The binder covers a strand edge and the neighboring helices of its target, a ubiquitin-like protease family profile domain-containing protein from the grass Brachypodium distachyon. Every effect on binding described here is a computed judgment of a predicted structure, and nothing is measured.

Target sequence: MAVKPRGRLGTNLAEAAIEYIQRFECPEDKVMLPFLQLWGESEKDKEGHWYTVSVNSNQWKFEILDSLRGPDDEELRLHSGEMVLNIKRAWREHYADAKMQIQDFTTEHISVPMQDNIDDCGFYMLEFLKKWDGRVVPAFGPDEIVETRKIITHRLITNQDFNEKKNAKKFIEQHSK

Starting sequence of the 69-residue minibinder: SREREFRLSDDIRVRVDIDDDDGFRRVIIYITNSGGNTTIIHFFSDDDDDGSRALFLLFLLALLADDDR

Co-folded model of the target and the binder:
Amino acid sequence: MAVKPRGRLGTNLAEAAIEYIQRFECPEDKVMLPFLQLWGESEKDKEGHWYTVSVNSNQWKFEILDSLRGPDDEELRLHSGEMVLNIKRAWREHYADAKMQIQDFTTEHISVPMQDNIDDCGFYMLEFLKKWDGRVVPAFGPDEIVETRKIITHRLITNQDFNEKKNAKKFIEQHSK
Amino acid sequence: SREREFRLSDDIRVRVDIDDDDGFRRVIIYITNSGGNTTIIHFFSDDDDDGSRALFLLFLLALLADDDR
Repeated sequence: MAVKPRGRLGTNLAEAAIEYIQRFECPEDKVMLPFLQLWGESEKDKEGHWYTVSVNSNQWKFEILDSLRGPDDEELRLHSGEMVLNIKRAWREHYADAKMQIQDFTTEHISVPMQDNIDDCGFYMLEFLKKWDGRVVPAFGPDEIVETRKIITHRLITNQDFNEKKNAKKFIEQHSK
Repeated sequence: SREREFRLSDDIRVRVDIDDDDGFRRVIIYITNSGGNTTIIHFFSDDDDDGSRALFLLFLLALLADDDR
């Protein structure tokens, strides 16, 4: 019996929220990449799991942050390992002559606040984008996620920080030559 | 917007979508293995951002899409 995904962060809203956070709220000293891992045979079924990969070039490592699968989870280690190998192969094929080489980067799995249901991984991922400082994600739990859901949804729907700039630009383009 | 597909290996297909919107660059990368399982990587960057970390990963991932070389 398939479990219906209720309360999950939809992909369109997730992409808008990621853009907002990376534009206005992301810590400046880390590159944070949201990964959406998808399983299944149908493109329509879009069932998946959000986790985060931080690329710390200053310390020569990839950092894996997953709110559902802990640091010792074998599936996460296999999947994130495959993704890191794909990145390293692409770098070797296109940047063999670059000063920066990533073949020797290590992978570290980070202990993070863990979700207590199957629906909240997108919201946890968004909190990691905001809060990871290279050392620790401060503790937070389900009550904070409920509030985060309200705040992110409200900001994106009302467009207070984002769409005002788009609307002003669109208005100017329509009325200037 | 730009879209490119290529094979990273015999078992791995990659599609990269790059879209410039309102001063931001949206990069969405789809990596699909031979079993049909896809992982989607999301990256957004300010066009005026000179942060080397964001440019490093954007450039790495965008070069996977540029196979003219």

The binder's fourth strand pairs with the target's backbone at Pro34, Leu36 and Leu38, while its helix lies against target Trp91, His94 and Tyr95. Each candidate is made from, and compared with, the best design so far, called the template. All mutations are in the binder.

## Candidate 1

What happens with Phe24 to Ser and His42 to Val? Predicted affinity falls sharply, and the binder cannot be placed reliably. In the template, Phe24 on the third strand rests against target Arg23, while His42 on the fourth hydrogen-bonds to target Glu15 and touches Ile18, Pro34 and Trp50. Both replacements are smaller, and either could be responsible.

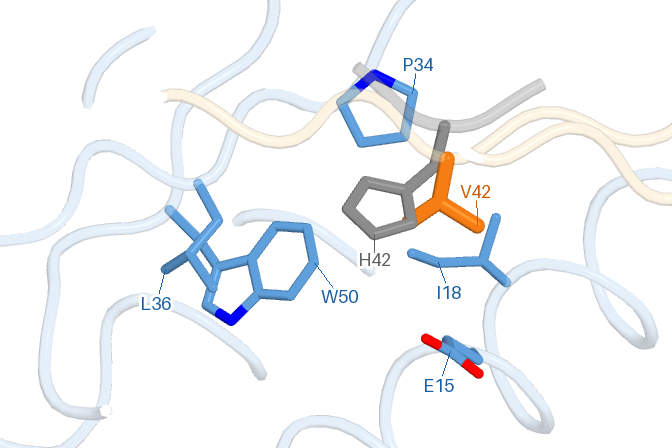
His42 to Val near target Glu15, Ile18, Pro34 and Trp50, with the old side chain gray, the new one orange and target residues blue. Dashes in these pictures mark polar contacts in a single prediction; the description keeps to bonds found in a majority of the models.

## Candidate 2

How does Ile41 to Phe fare? It is strongly disfavored by the calculation, which finds no dependable binding arrangement. Ile41 sits in the pairing strand against target Leu33 and Phe35. A rigid ring may be too bulky here, and it lacks the branching that suits isoleucine to a strand.

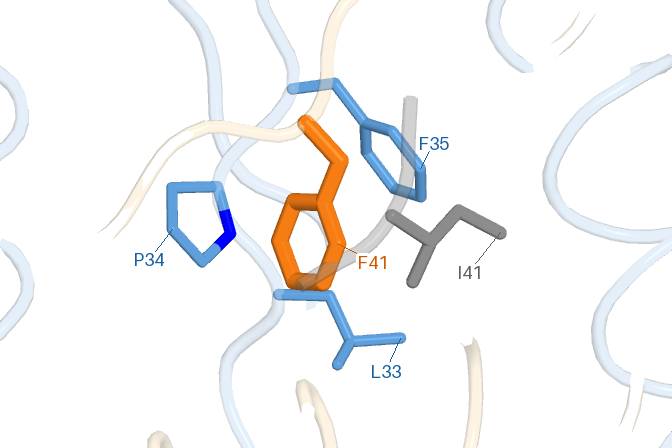
Ile41 to Phe beside target Leu33, Pro34 and Phe35.

## Candidate 3

What about Thr39 to Ile with Leu57 to Ile? Predicted affinity is much lower, and the binder's position becomes uncertain. Thr39, in the pairing strand, touches target Phe35 and Met83 and hydrogen-bonds to His79, a bond isoleucine's side chain cannot make. That loss is a plausible cause, though helical Leu57, which has no lasting target contact, could matter to the fold.

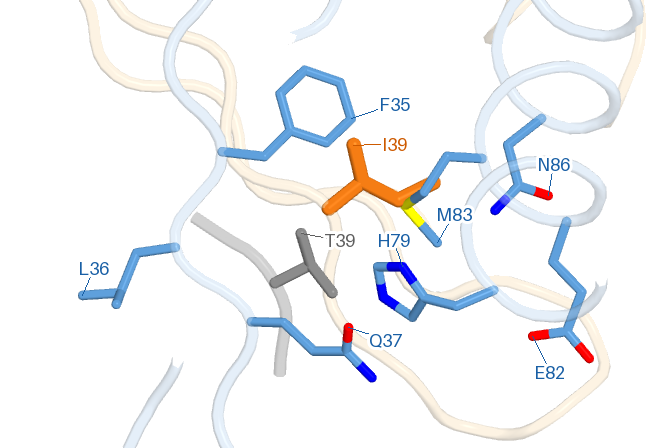
Thr39 to Ile, overlaid on the template's pose, near target Phe35, His79 and Met83.

## Candidate 4

What do Thr38 to Met and Ile40 to Val do in the pairing strand? Together they are expected to reduce affinity. Both positions keep their backbone hydrogen bonds, and Met38 gains contact with target Leu38, but the shorter Val40 loses isoleucine's packing against target Leu36 and Leu38. The binder's helix also loses contact with target His94 and Tyr95. Either loss may contribute.

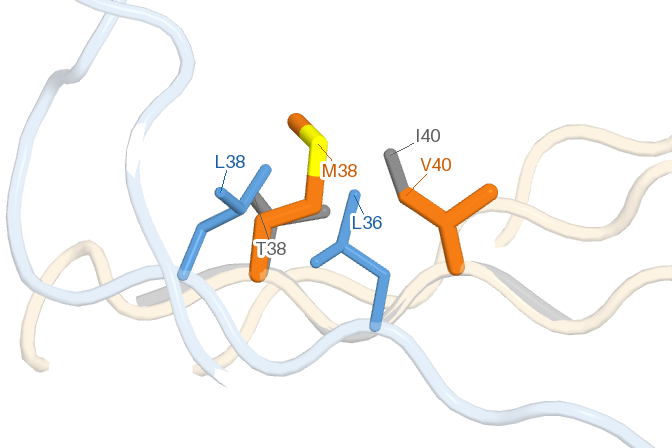
Thr38 to Met and Ile40 to Val beside target Leu36 and Leu38.

## Candidate 5

What comes of Phe24 to Trp and Phe44 to Lys? Predicted affinity drops steeply, with no trustworthy model of the complex. Phe44, late in the pairing strand, lies against target Ile18 and Glu19. Lysine gives up that broad ring surface, while tryptophan adds bulk near target Arg23, and their effects cannot be separated.

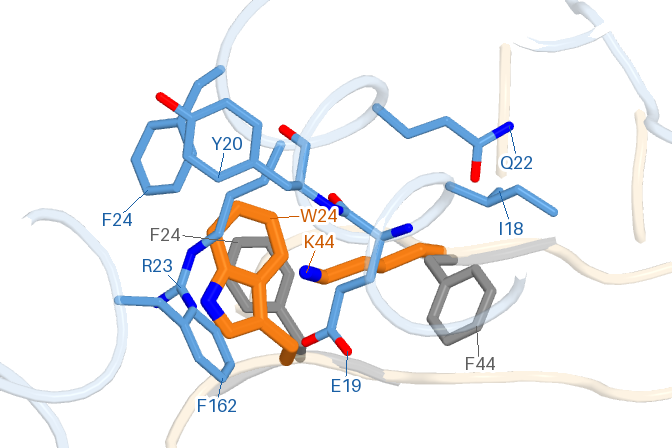
Phe44 to Lys and Phe24 to Trp, overlaid on the template's pose, near target Ile18, Glu19, Gln22 and Arg23.

## Candidate 6

How does the binder respond to Ile12 to Gln and Ile41 to Tyr? The calculation heavily disfavors the pair and leaves the docking unresolved. Ile12, on the second strand, only grazes target Asn86. Tyr41 again puts a ring by target Leu33 and Phe35, consistent with the crowding suspected in candidate 2, though glutamine may also hurt.

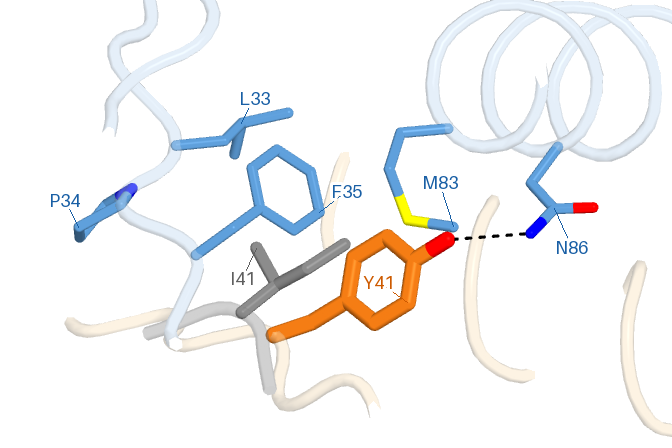
Ile41 to Tyr near target Leu33, Phe35, Met83 and Asn86.

## Candidate 7

What follows from Arg26 to Gln and Ile28 to Leu on the third strand? Predicted affinity is far lower, and no clear pose emerges. Arg26 has no persistent target contact in this template, and Ile28 only brushes target Glu15, so contacts explain little. Losing positive charge near an acidic patch is one possibility.

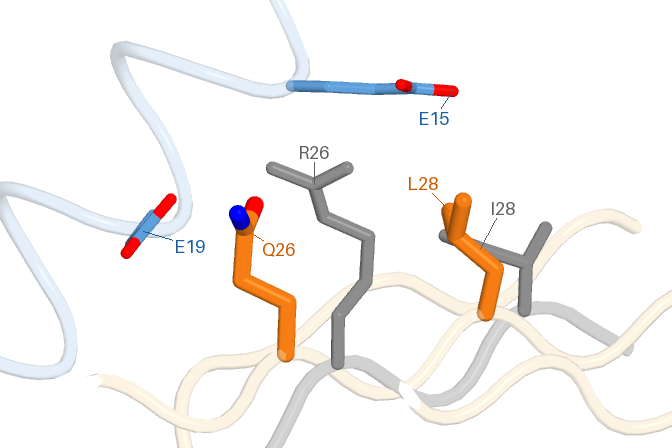
Arg26 to Gln and Ile28 to Leu, overlaid on the template's pose, near target Glu15 and Glu19.

## Candidate 8

And Ile12 to Leu with Leu64 to His? These are expected to reduce affinity greatly, and the binder's placement is unreliable. Ile12 hardly reaches target Asn86, and helical Leu64 makes no consistent target contact. The interface offers no explanation, although the binder's own fold may be disturbed.

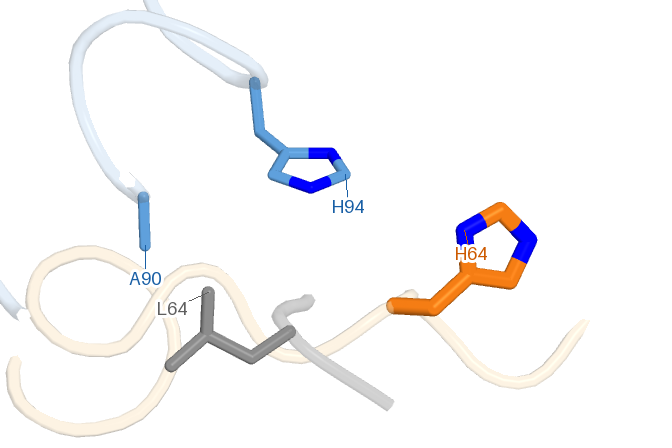
Leu64 to His, overlaid on the template's pose, near target Ala90 and His94.

## Candidate 9

What is the effect of His42 to Phe and Ser52 to Pro? Predicted affinity rises, and this becomes the template. Phe42 gives up the hydrogen bond to target Glu15 but still touches Glu15, Ile18 and Trp50 and keeps its backbone bond to Pro34. Its nonpolar ring plausibly suits this partly hydrophobic patch.

Pro52 meets target Asp29, whereas serine had no regular contact, and may steady the start of the helix. Elsewhere, binder Arg15 gains a salt bridge to target Glu43. Neither mutation can be credited alone.

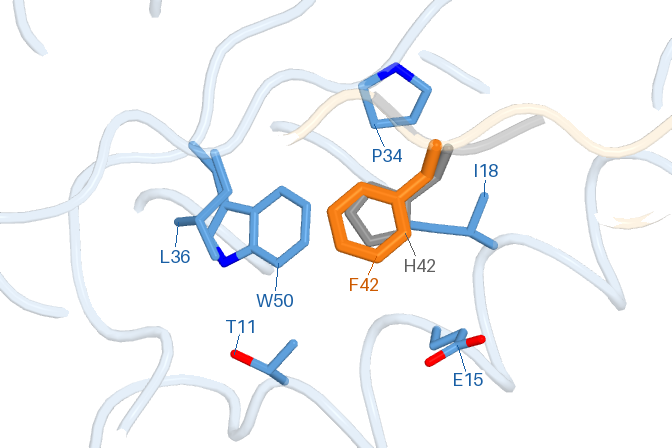
His42 to Phe among target Glu15, Ile18, Pro34 and Trp50.

## Candidate 10

Where do Thr38 to Glu and Phe42 to Pro lead? Predicted affinity falls a long way. Proline has no backbone amide hydrogen, and position 42 loses its bond to target Pro34 along with its contact with Ile18, probably weakening the strand pairing. Glu38 forms a salt bridge with target Lys46 but sits near the like-charged Glu43, which loses its bridge to binder Arg15.

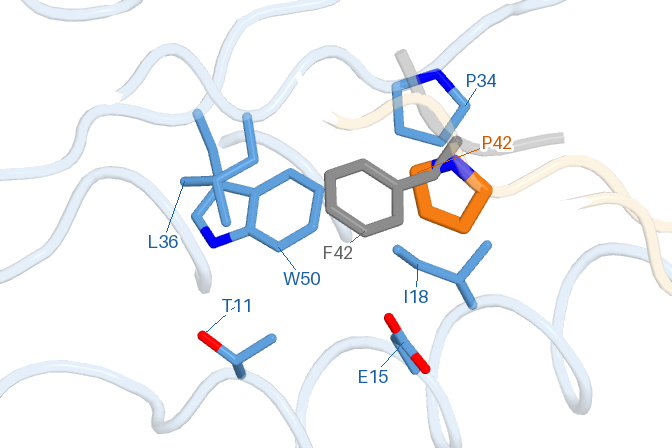
Phe42 to Pro near target Glu15, Ile18, Pro34 and Trp50.

## Candidate 11

What does Phe24 to Ser do by itself? It is favored by the calculation and joins the template. Serine still touches target Arg23, so the ring appears unnecessary. Binder Phe6 and Leu55 gain contacts with target His94 and Tyr95 respectively, suggesting a small resettling. This casts suspicion on Val42 in candidate 1, though the template differs.

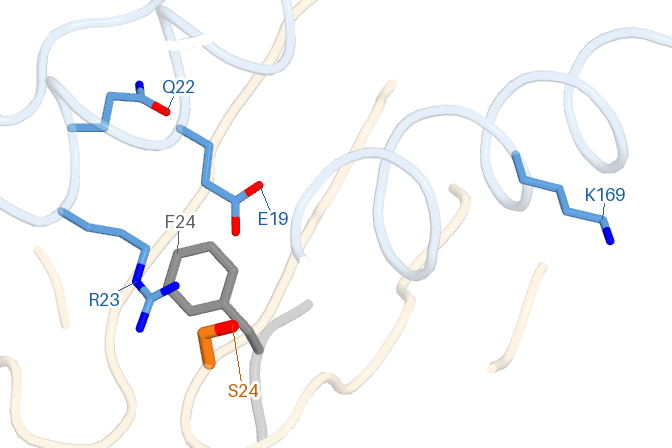
Phe24 to Ser near target Glu19, Gln22, Arg23 and Lys169.

## Candidate 12

Do Arg4 to Gln and Leu55 to Ser make a difference? Predicted affinity is about the same, and the template stays. Position 4, on the first strand, loses a marginal contact with target His94. Helical Leu55 rests against target Tyr95 and Met100, which serine only skims. Binder Leu58 gains contact with Tyr95, perhaps compensating.

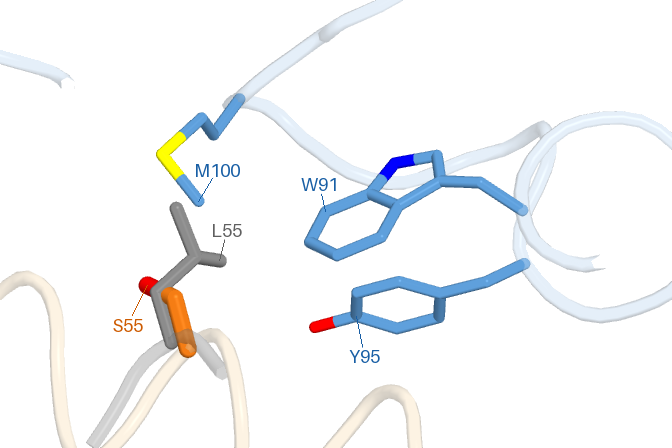
Leu55 to Ser near target Trp91, Tyr95 and Met100.

## Candidate 13

How is Phe43 to Leu received in the pairing strand? Predicted affinity is much lower. Leucine still touches target Leu33, but the smaller side chain may seat the binder differently. Despite new contacts elsewhere, binder Phe6 leaves target His94 and binder Asp21 loses its salt bridge to target Lys166.

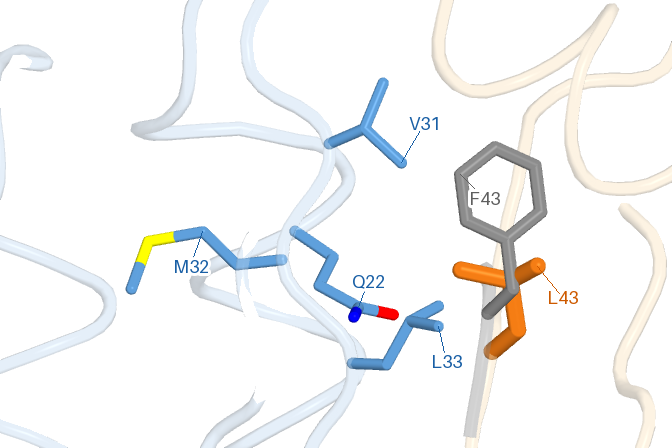
Phe43 to Leu beside target Gln22, Val31 and Leu33.

## Candidate 14

What results from Gly36 to Lys? The mutation is expected to reduce affinity substantially, and the binder adopts a different pose. Gly36, at the start of the pairing strand, only grazes target Glu41, whereas Lys36 makes a backbone hydrogen bond to target Lys30. Glycine may allow a backbone shape that the original arrangement needs.

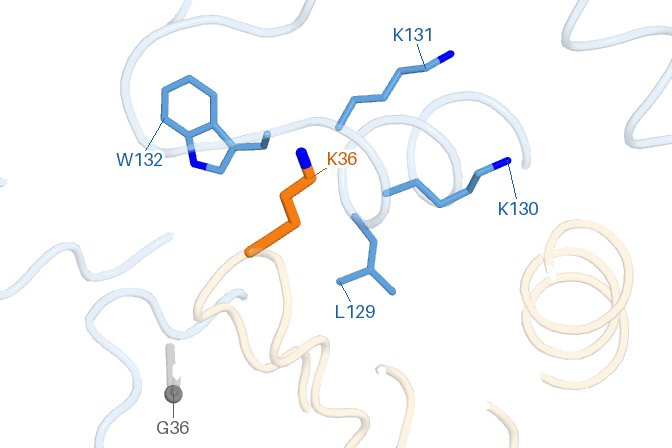
Gly36 to Lys, with the old binder overlaid on the new pose, near target Leu129, Lys130, Lys131 and Trp132.

## Candidate 15

What if Phe44 goes to Met? The calculation strongly disfavors it. Methionine keeps the contact with target Glu19 and the backbone bond to Gln22, and adds packing against Ile18 and Gln22. Yet binder Phe6 and Asp21 again lose target His94 and Lys166. The local contacts do not explain the decline, but a flexible chain may position the binder less well than phenylalanine.

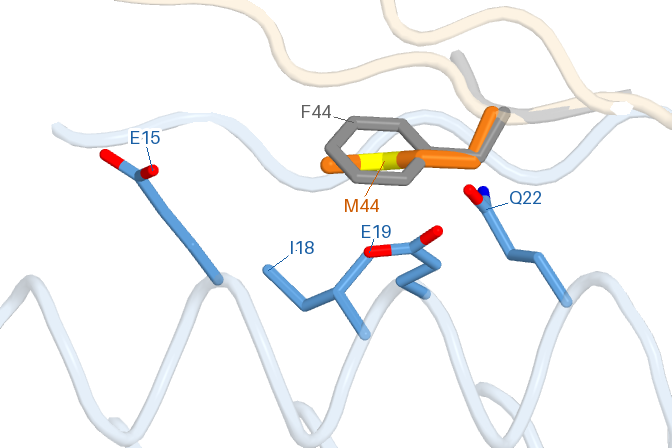
Phe44 to Met near target Glu15, Ile18, Glu19 and Gln22.

## Candidate 16

How do Arg26 to His and Phe44 to Trp turn out? Predicted affinity falls markedly. In this template Arg26 forms salt bridges with target Glu15 and Glu19, which histidine trades for a hydrogen bond and packing at Glu19. The larger Trp44 reaches target Arg23 but loses the backbone bond to Gln22. Both lost charge pairing and excess bulk are plausible causes.

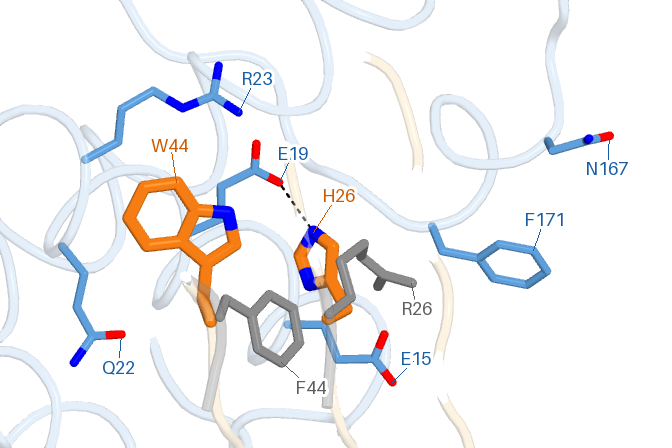
Phe44 to Trp and Arg26 to His near target Glu15, Glu19, Gln22 and Arg23.

## Candidate 17

What do Asp49 to Ser and Leu55 to Glu bring? They are expected to enhance affinity, and both are kept. Loop position 49 has no stable target contact before or after. Glu55 retains leucine's contacts with target Tyr95 and Met100, reaches Trp91, and hydrogen-bonds to Tyr95 and the backbone of Lys99 and Met100. Its carbon stem and polar tip seem well matched to this site, though removing the loop's charge may also help.

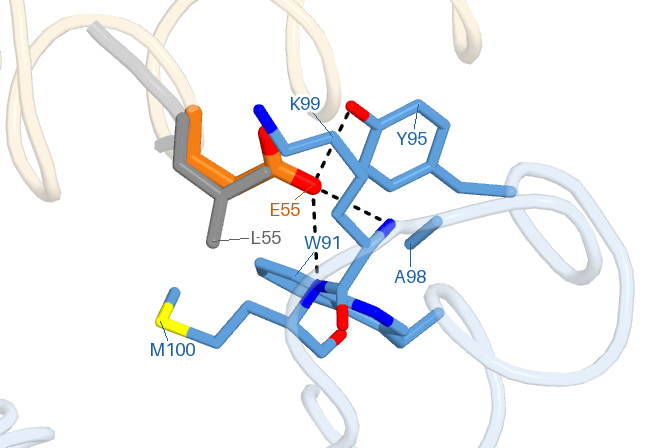
Leu55 to Glu among target Trp91, Tyr95, Lys99 and Met100.

## The resulting design

Candidate 17 is the best overall, with a confidently modelled interface and far higher predicted affinity than the start. It carries Phe24 to Ser, His42 to Phe, Asp49 to Ser, Ser52 to Pro and Leu55 to Glu.

Final sequence: SREREFRLSDDIRVRVDIDDDDGSRRVIIYITNSGGNTTIIFFFSDDDSDGPRAEFLLFLLALLADDDR

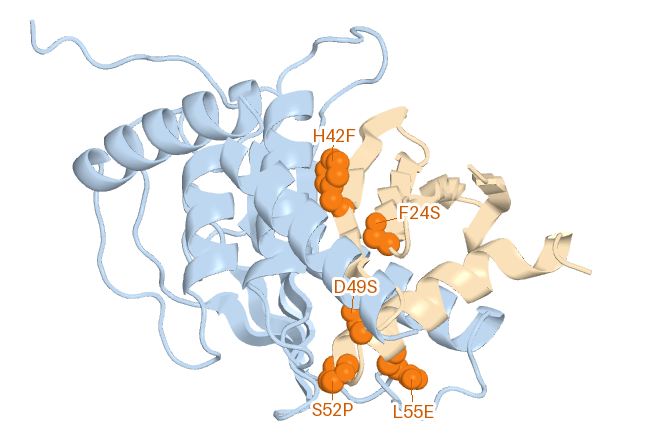
The final complex, with the target pale blue, the binder pale orange and the side chains that differ from the start as orange spheres.

## What the target wants

The predictions favor an intact fourth strand paired with target Pro34, Leu36 and Leu38. Along it, they favor binder Thr39 for its hydrogen bond to target His79, isoleucines at 40 and 41 against the target's hydrophobic strand, and phenylalanines at 42, 43 and 44 against the surface around target Ile18, Leu33 and Trp50.

Around that strand, the preferred binder has a small serine at 24, a positive Arg26 facing target Glu15 and Glu19, and Pro52 near the start of the helix. Glu55 supplies hydrogen bonds, while Phe56, Phe59 and Leu63 cover target Trp91, Tyr95 and His94. The preferences at 26, 39, 40, 42, 52 and 55 are less certain because they come from paired mutations.

The calculations argue against rings at binder position 41, proline within the pairing strand, lysine in place of Gly36, and even hydrophobic substitutes such as Leu43 or Met44. Extra local contacts alone do not ensure higher predicted affinity.